# Editing a nanobody against a plant UBC domain

The target is a UBC core domain-containing protein from green plants (Viridiplantae), with the fold typical of ubiquitin-conjugating enzymes. The binding site consists mostly of loops, together with a stretch of helix and some strand residues.

Target sequence: MKWKCHIPGKQATDWEGGFYPLTMEFSEDYPTKPPKCKFPAGFFHPNIYPSGTVCLSILNEDEGWRPSITIKQLLLGIQELLDTPNPGSPAQSDAFVLFTQQKAEYVKKVKRQAASYPPPS

Starting nanobody sequence: QVQLVESGGGLVQAGGSLRLSCAASGASSKIYMMTWFRQAPGKEREFVAAVMWDGGTTTYLPSVKGRFTISRDNAKNTVYLQMSSLKPEDTAVYYCGGHFRDSSSSDNYRFYWGQGTQVTVSS

The two are predicted to dock like this:
Amino acid sequence: MKWKCHIPGKQATDWEGGFYPLTMEFSEDYPTKPPKCKFPAGFFHPNIYPSGTVCLSILNEDEGWRPSITIKQLLLGIQELLDTPNPGSPAQSDAFVLFTQQKAEYVKKVKRQAASYPPPS
Amino acid sequence: QVQLVESGGGLVQAGGSLRLSCAASGASSKIYMMTWFRQAPGKEREFVAAVMWDGGTTTYLPSVKGRFTISRDNAKNTVYLQMSSLKPEDTAVYYCGGHFRDSSSSDNYRFYWGQGTQVTVSS
């Protein structure tokens, strides 16, 4: 079962103005197992795999996932992750290298990506 | 189902060298990225180095860049951390972490931790 939604970029961040598509895939084991959450393939962020899969502890059954975590909490957590990357969980090299070593180029790419995901008119 | 086993830790004097190894076993067929982390007593686990399994692109914690080298052996599903010019502040338990795909065409990723190996650098 797949749910489609969007994560708006948080105000007063480099992600502001973007309206980022997210797919949530629920297995038969939900809520015992977390949903798999995906942005579009190639999405630029240090903690998002090249496939778009979100790497976040509350989405990992072996770490912070609990069956009591609500969908609203997941979406808010993913929104927060956008502007607060976890340097201890690199999931793609391109964004992670820029985030840690070339912050000005990182910010340029984040803003360029935000512009490519405008909210619907 | 995937097991990561670190080895090569030990006691070494400052300025010395150690080579850590981490072998992946079990049903692992598609390593995406292998990482090394470390955790000193009373501190949070911190990223040390990563290597992409395809292409071999590497990334390092700035404080270890130039002293540590991460490498891989694709045939053995093994990642290495060659540590040189070791300092007392490098003392920690070193953990291997691995990002795996369920299959080569899958977009499912799983992350597994190793159990860690102690590195102690005496002054």
């Amino acid at each position: 079962m797949k749910w489609k939604c969007h994560i708006p970029g948080k105000q007063a961040t480099d992600w502001e103005g973007g309206f980022y598509p997210l797919t949530m895939e629920f297995s038969e084991d939900y809520p015992t197992k977390p949903p798999k959450c995906k942005f579009p393939a190639g999405f630029f962020h240090p903690n998002i795999y090249p496939s778009g899969t979100v790497c976040l502890s509350i989405l990992n059954e072996d770490e912070g996932w609990r069956p009591s975590i609500t969908i609203k909490q997941l979406l808010l957590g993913i929104q927060e992750l956008l502007d607060t990357p976890n340097p201890g969980s690199p999931a793609q090299s391109d964004a992670f290298v820029l985030f840690t070593q070339q912050k000005a180029e990182y910010v340029k790419k984040v803003k360029r990506q935000a512009a490519s995901y405008p909210p619907p008119s | 189902q995937v097991q990561l086993v670190e080895s090569g830790g030990g006691l070494v004097q400052a300025g010395g060298s150690l080579r850590l190894s981490c072998a992946a076993s079990g049903a692992s067929s598609k390593i995406y990225m292998m990482t090394w982390f470390r955790q000193a007593p009373g501190k949070e686990r911190e990223f040390v180095a990563a290597v992409m399994w395809d292409g071999g692109t590497t990334t390092y914690l700035p404080s270890v860049k130039g002293r540590f080298t991460i490498s891989r052996d694709n045939a053995k599903n093994t990642v290495y951390l060659q540590m040189s010019s070791l300092k007392p502040e490098d003392t920690a338990v070193y953990y291997c972490g691995g990002h795996f795909r369920d299959s080569s065409s899958s977009d499912n990723y799983r992350f597994y931790w190793g159990q860690g190996t102690q590195v102690t650098v005496s002054s």

Numbering runs sequentially along each chain and follows no antibody scheme. All structures and effects on binding described here are computed, not measured in an experiment. Each step edits the running best and is compared with it.

## Step 1: Tyr109Thr and Arg110Tyr

Both edits fall in the binder's CDR3, where Tyr109 rests against target Tyr49 and Arg110 forms a salt bridge with target Asp62. The result is a predicted loss, so the starting design remains the running best. No reliable pose emerges to show new contacts, and the blame cannot be assigned to either edit.

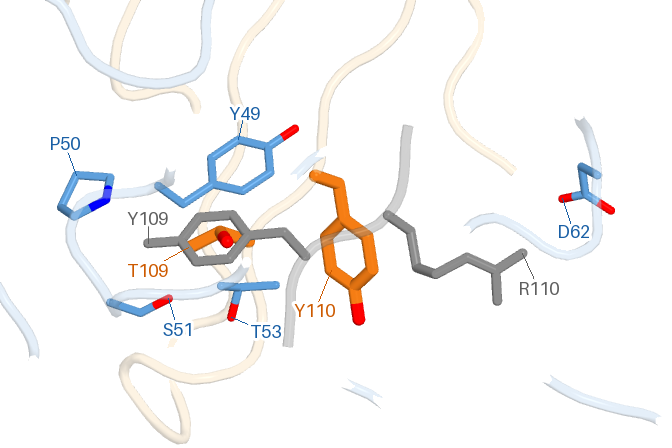
Tyr109Thr and Arg110Tyr, with old side chains in gray, new ones in orange, and target Tyr49, Pro50, Ser51, Thr53 and Asp62 in blue. Only one of the repeated predictions is pictured each time, with dashes for its possible hydrogen bonds; the description keeps to bonds found in a majority of the models.

## Step 2: Asp107Asn

Binder Asp107, in CDR3, forms salt bridges with target Lys36 and Lys38, while its backbone hydrogen-bonds to target Thr53. With asparagine here, predicted affinity falls, and the edit is dropped. The new pose is uncertain, but asparagine is nearly the same shape as aspartate, which points to the missing charge as the cause.

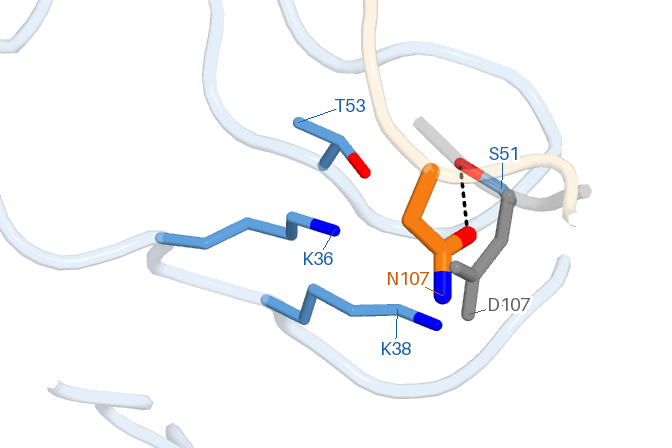
Asp107Asn beside target Lys36, Lys38, Ser51 and Thr53.

## Step 3: Phe111Lys

Lysine replaces binder Phe111, a CDR3 residue with no lasting hold on the target. Computed binding goes up, and this design becomes the running best. Lys111 forms a salt bridge with target Glu63 and a hydrogen bond with target Ser89. Its long, positively charged side chain probably helps by engaging polar partners that a phenyl ring cannot use.

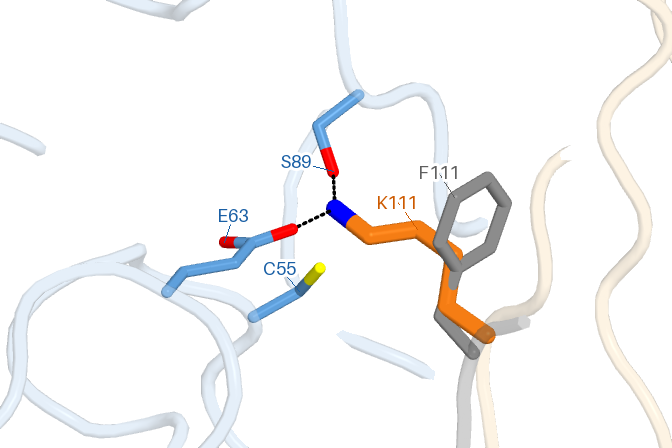
Phe111Lys with target Cys55, Glu63 and Ser89.

## Step 4: Tyr109Val

This edit puts valine in place of binder Tyr109, the CDR3 ring lying against target Tyr49. It is predicted to impair binding and is not kept. Valine's contacts cannot be placed with confidence, though a short, branched side chain plausibly fails to cover the surface that the ring does.

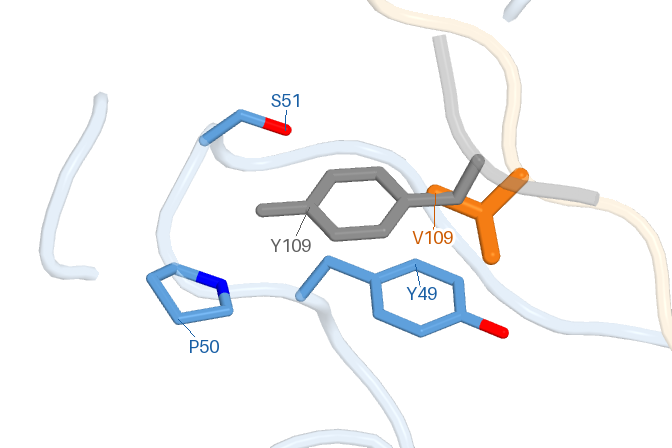
Tyr109Val near target Tyr49, Pro50 and Ser51.

## Step 5: Tyr32His and Thr57Gln

Binder Tyr32, in CDR1, touches target Tyr49, Pro50 and Ala91 and hydrogen-bonds to the Ala91 backbone. Binder Thr57, in CDR2, has no consistent partner. Together the edits bring a predicted gain, and both enter the running best.

His32 keeps the hydrogen bond and the contacts with target Tyr49 and Pro50, while Gln57 reaches target Ser93. Binder Met52, Thr59 and His99 also gain contacts with target Gln92, Thr100 and Ser89, respectively, although binder Phe47 leaves target Pro90. The overall fit may be closer, but neither edit can be credited alone.

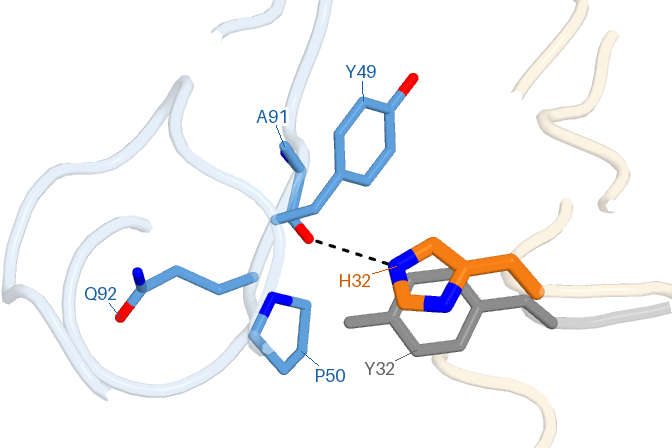
Tyr32His with target Tyr49, Pro50, Ala91 and Gln92.

## Step 6: Thr58Arg

Binder Thr58, in CDR2, only grazes target Val97. Changing it to arginine leaves computed binding about level, and the running best stands. Arg58 makes the same marginal contact, and binder Met33 picks up target Ala91. The added length and charge apparently find no partner.

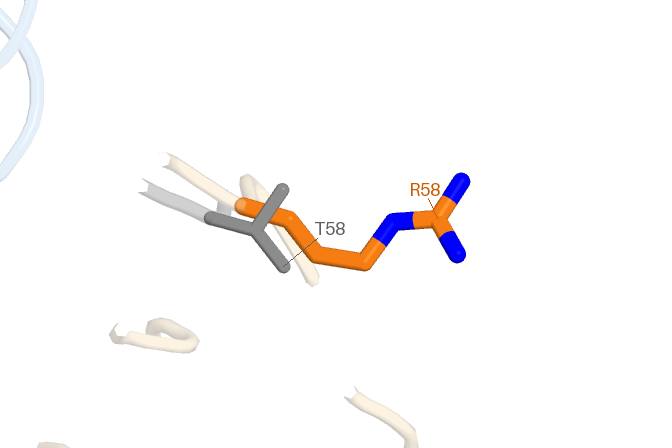
Thr58Arg, with no target residue near enough to be drawn.

## Step 7: Thr58Val

Valine swaps the hydroxyl of binder Thr58, at the fringe of target Val97, for a methyl group. The edit is predicted to be tolerated, with no clear gain, so threonine stays. Val58 still only brushes Val97, and binder Thr59 loses touch with target Thr100. Since such different side chains fare alike, position 58 probably contributes little to the interface.

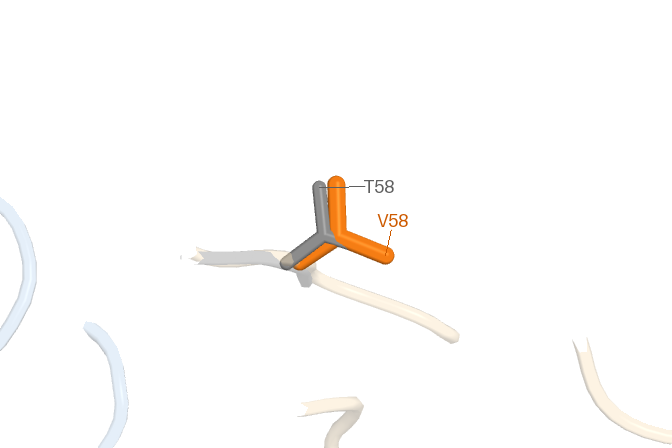
Thr58Val, with no target residue within drawing range.

## Step 8: His32Asn

Binder His32 lies against target Tyr49 and Pro50 and hydrogen-bonds to the backbone of target Ala91. When asparagine takes this CDR1 position, computed binding goes down, and histidine is retained. Asn32 makes only glancing contact with Tyr49 and Ala91, and binder Thr59 parts from target Thr100. The small amide seems unable to fill the space that a ring occupies.

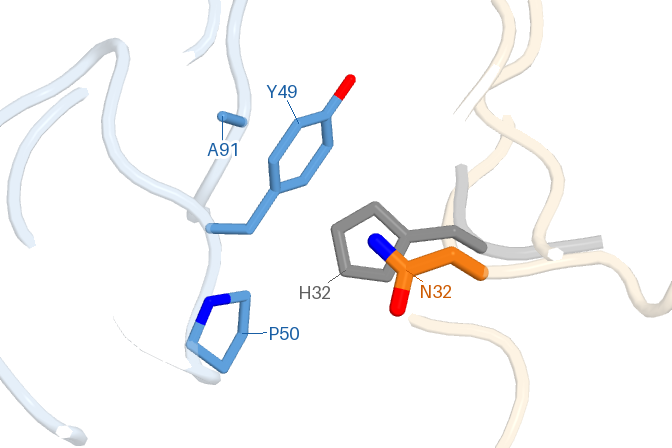
His32Asn beside target Tyr49, Pro50 and Ala91.

## Step 9: Met52Gln

Glutamine replaces binder Met52, a CDR2 residue in contact with target Gln92 and Ser93. Predicted affinity rises sharply, making this the running best.

Gln52 stays against target Ser93 and hydrogen-bonds to its side chain and backbone. Binder Met33, Thr35 and Thr59 add contacts with target Gln92, Pro90 and Val97, respectively. Glutamine has about the reach of methionine but ends in an amide that can donate and accept hydrogen bonds, which likely suits this polar spot on the helix.

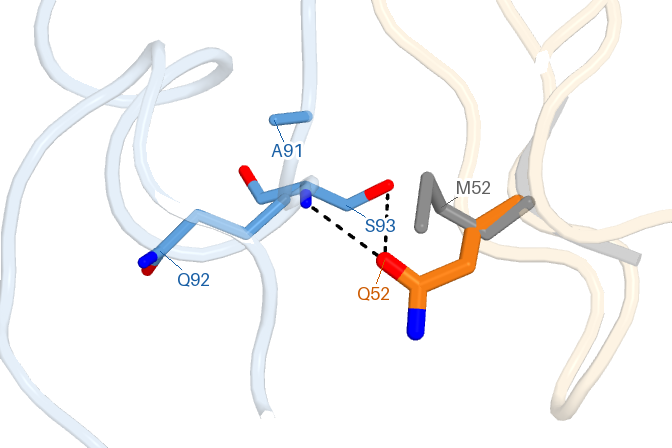
Met52Gln with target Ala91, Gln92 and Ser93.

## Step 10: Tyr109Asn

In the running best, binder Tyr109 touches target Thr53 as well as Tyr49. Asparagine at this CDR3 position gives a large predicted loss and is discarded. There is no trustworthy pose to inspect. Because nonpolar valine and polar asparagine both fall short, the size and flat face of tyrosine probably matter more than polarity.

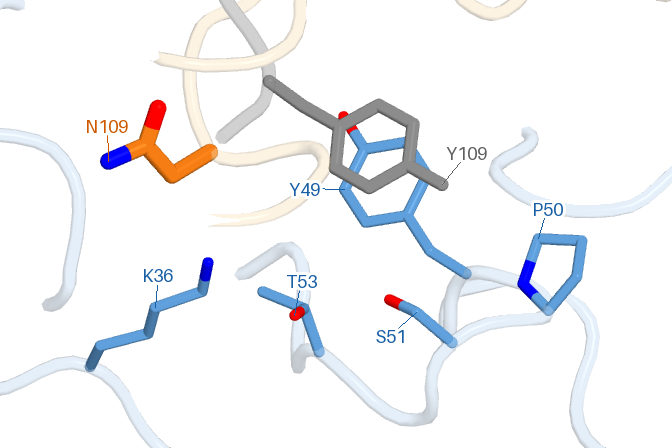
Tyr109Asn near target Lys36, Tyr49, Pro50, Ser51 and Thr53.

## Step 11: His32Leu

Leucine replaces the CDR1 histidine that contacts target Tyr49, Pro50 and the Ala91 backbone. The edit is predicted to be very damaging, so binder His32 stays.

Leu32 holds on to target Tyr49 alone. Binder Gln52 loses its bond to the backbone of target Ser93, and binder Gln57 leaves that serine as binder Met33 meets it. Binder Asp107 trades its salt bridge with target Lys36 for packing and a backbone hydrogen bond. A ring that can hydrogen-bond, as in histidine or tyrosine, may help seat the whole interface.

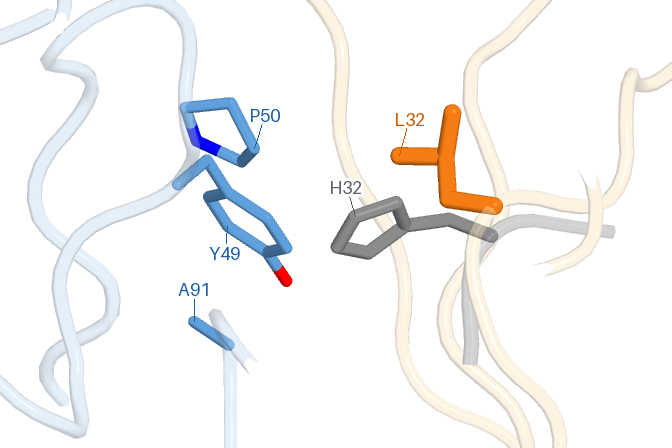
His32Leu beside target Tyr49, Pro50 and Ala91.

## Step 12: Asp107Val

Binder Asp107, the CDR3 partner of target Lys36 and Lys38, becomes valine. Computed binding goes down steeply, and the running best is unchanged. Val107 leans on Lys38 and keeps the backbone hydrogen bond to target Thr53, but it cannot form salt bridges. Nonpolar contact appears to be a poor substitute for charge pairing here.

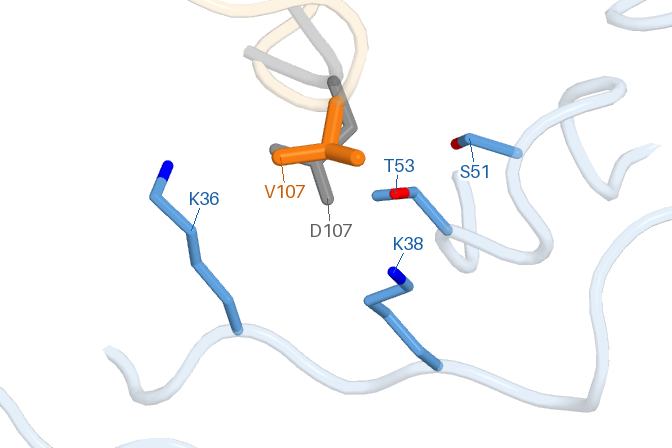
Asp107Val with target Lys36, Lys38, Ser51 and Thr53.

## Step 13: Ala50Phe and Asp107Leu

Binder Ala50, in CDR2, scarcely reaches target Pro90, while binder Asp107 engages target Lys36, Lys38 and Thr53. The combined edits are predicted to impair binding severely, and neither is carried forward.

Phe50 contacts target Pro90, Ser93 and Phe96, whereas Leu107 touches only target Lys38. Binder Thr35 loses target Pro90, and binder Gln52 loses its bond to the target's Ser93 backbone. The missing charge could explain the result, and the ring may also crowd its neighbours, but the effect of Phe50 alone is unknown.

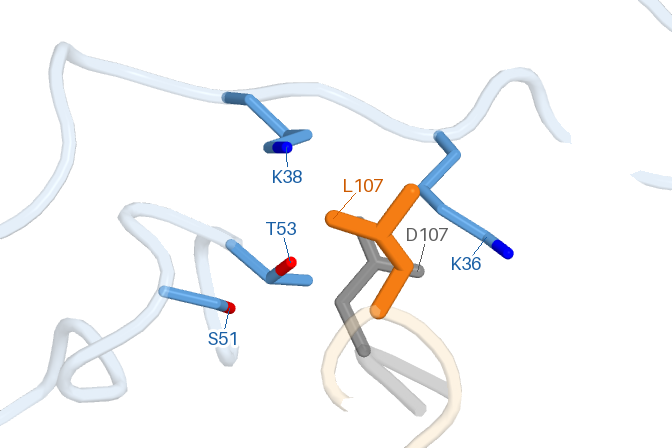
Asp107Leu near target Lys36, Lys38, Ser51 and Thr53.

## Step 14: Asp107Tyr

Tyrosine puts a large, neutral ring where binder Asp107 pairs with target Lys36 and Lys38. A large predicted loss follows, and aspartate stays. Tyr107 lies against these lysines and hydrogen-bonds to Lys38. Elsewhere, binder Gln52 loses its packing and backbone bond with target Ser93, and binder Lys111 leaves target Cys55. The new contacts apparently cannot replace the charge, and the bulk may disturb the fit.

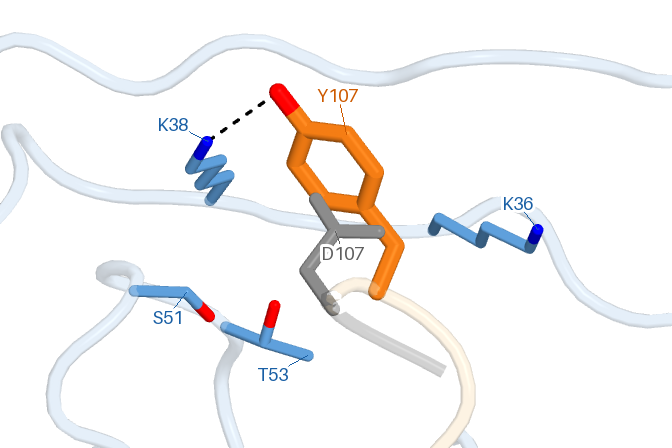
Asp107Tyr with target Lys36, Lys38, Ser51 and Thr53.

## Step 15: Gln52Leu

Binder Gln52 hydrogen-bonds to the side chain and backbone of target Ser93. With leucine at this CDR2 position, predicted affinity falls a long way, and the edit is dropped. Leu52 still touches the serine but makes no hydrogen bond to it, although binder Gln57 gains one. Both methionine and leucine trail glutamine, which suggests that the amide is what counts.

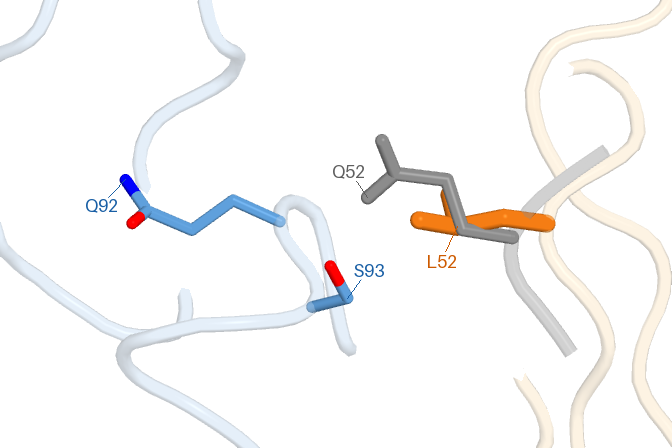
Gln52Leu beside target Gln92 and Ser93.

## Step 16: Asp107Asn

The edit from step 2 is made in the present running best, where binder Asp107 still pairs with target Lys36 and Lys38. It is predicted to be highly damaging and is not adopted. Asn107 touches Lys38 and preserves the backbone hydrogen bond to target Thr53, but the salt bridges are gone. With shape so little altered, lost charge is the likeliest reason.

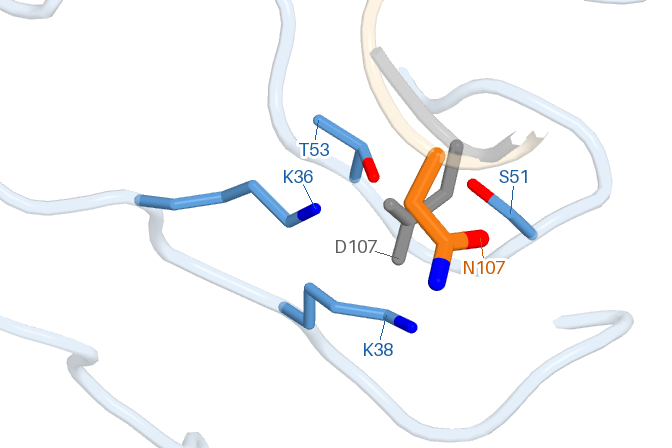
Asp107Asn with target Lys36, Lys38, Ser51 and Thr53.

## The design with Tyr32His, Met52Gln, Thr57Gln and Phe111Lys

The best design overall comes from step 9 and includes the edits of steps 3 and 5. Its predicted binding is far better than that of the start, and its interface is modelled with confidence.

Final sequence: QVQLVESGGGLVQAGGSLRLSCAASGASSKIHMMTWFRQAPGKEREFVAAVQWDGGQTTYLPSVKGRFTISRDNAKNTVYLQMSSLKPEDTAVYYCGGHFRDSSSSDNYRKYWGQGTQVTVSS

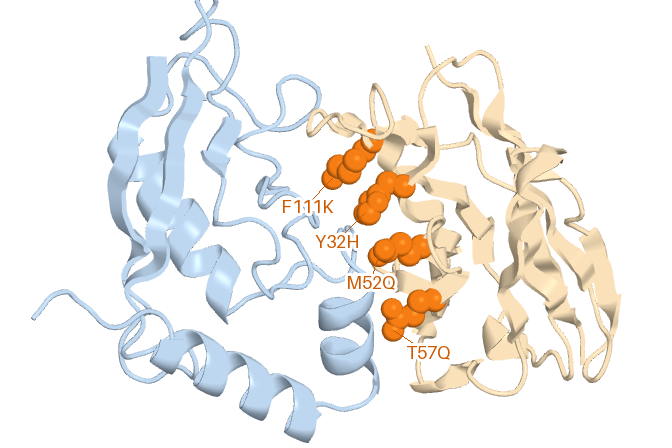
The whole final complex, with the target in pale blue, the binder in pale orange and side chains that differ from the start as orange spheres.

## What this target wants from a binder

The predictions favor complementary charges in CDR3: aspartate at binder position 107 for target Lys36 and Lys38, and lysine at 111 for target Glu63. Around target Tyr49 they favor rings, with tyrosine at binder position 109 and, at 32, a ring such as histidine that also hydrogen-bonds to the target's Ala91 backbone. At target Ser93 they favor the amide of binder Gln52. Binder Gln57 touches the same serine, though its separate worth is untested.

Binder position 58 makes little predicted difference with the side chains tried. The edits to avoid, according to the predictions, are neutral replacements for binder Asp107, smaller non-aromatic residues at 32 or 109, and nonpolar side chains at 52.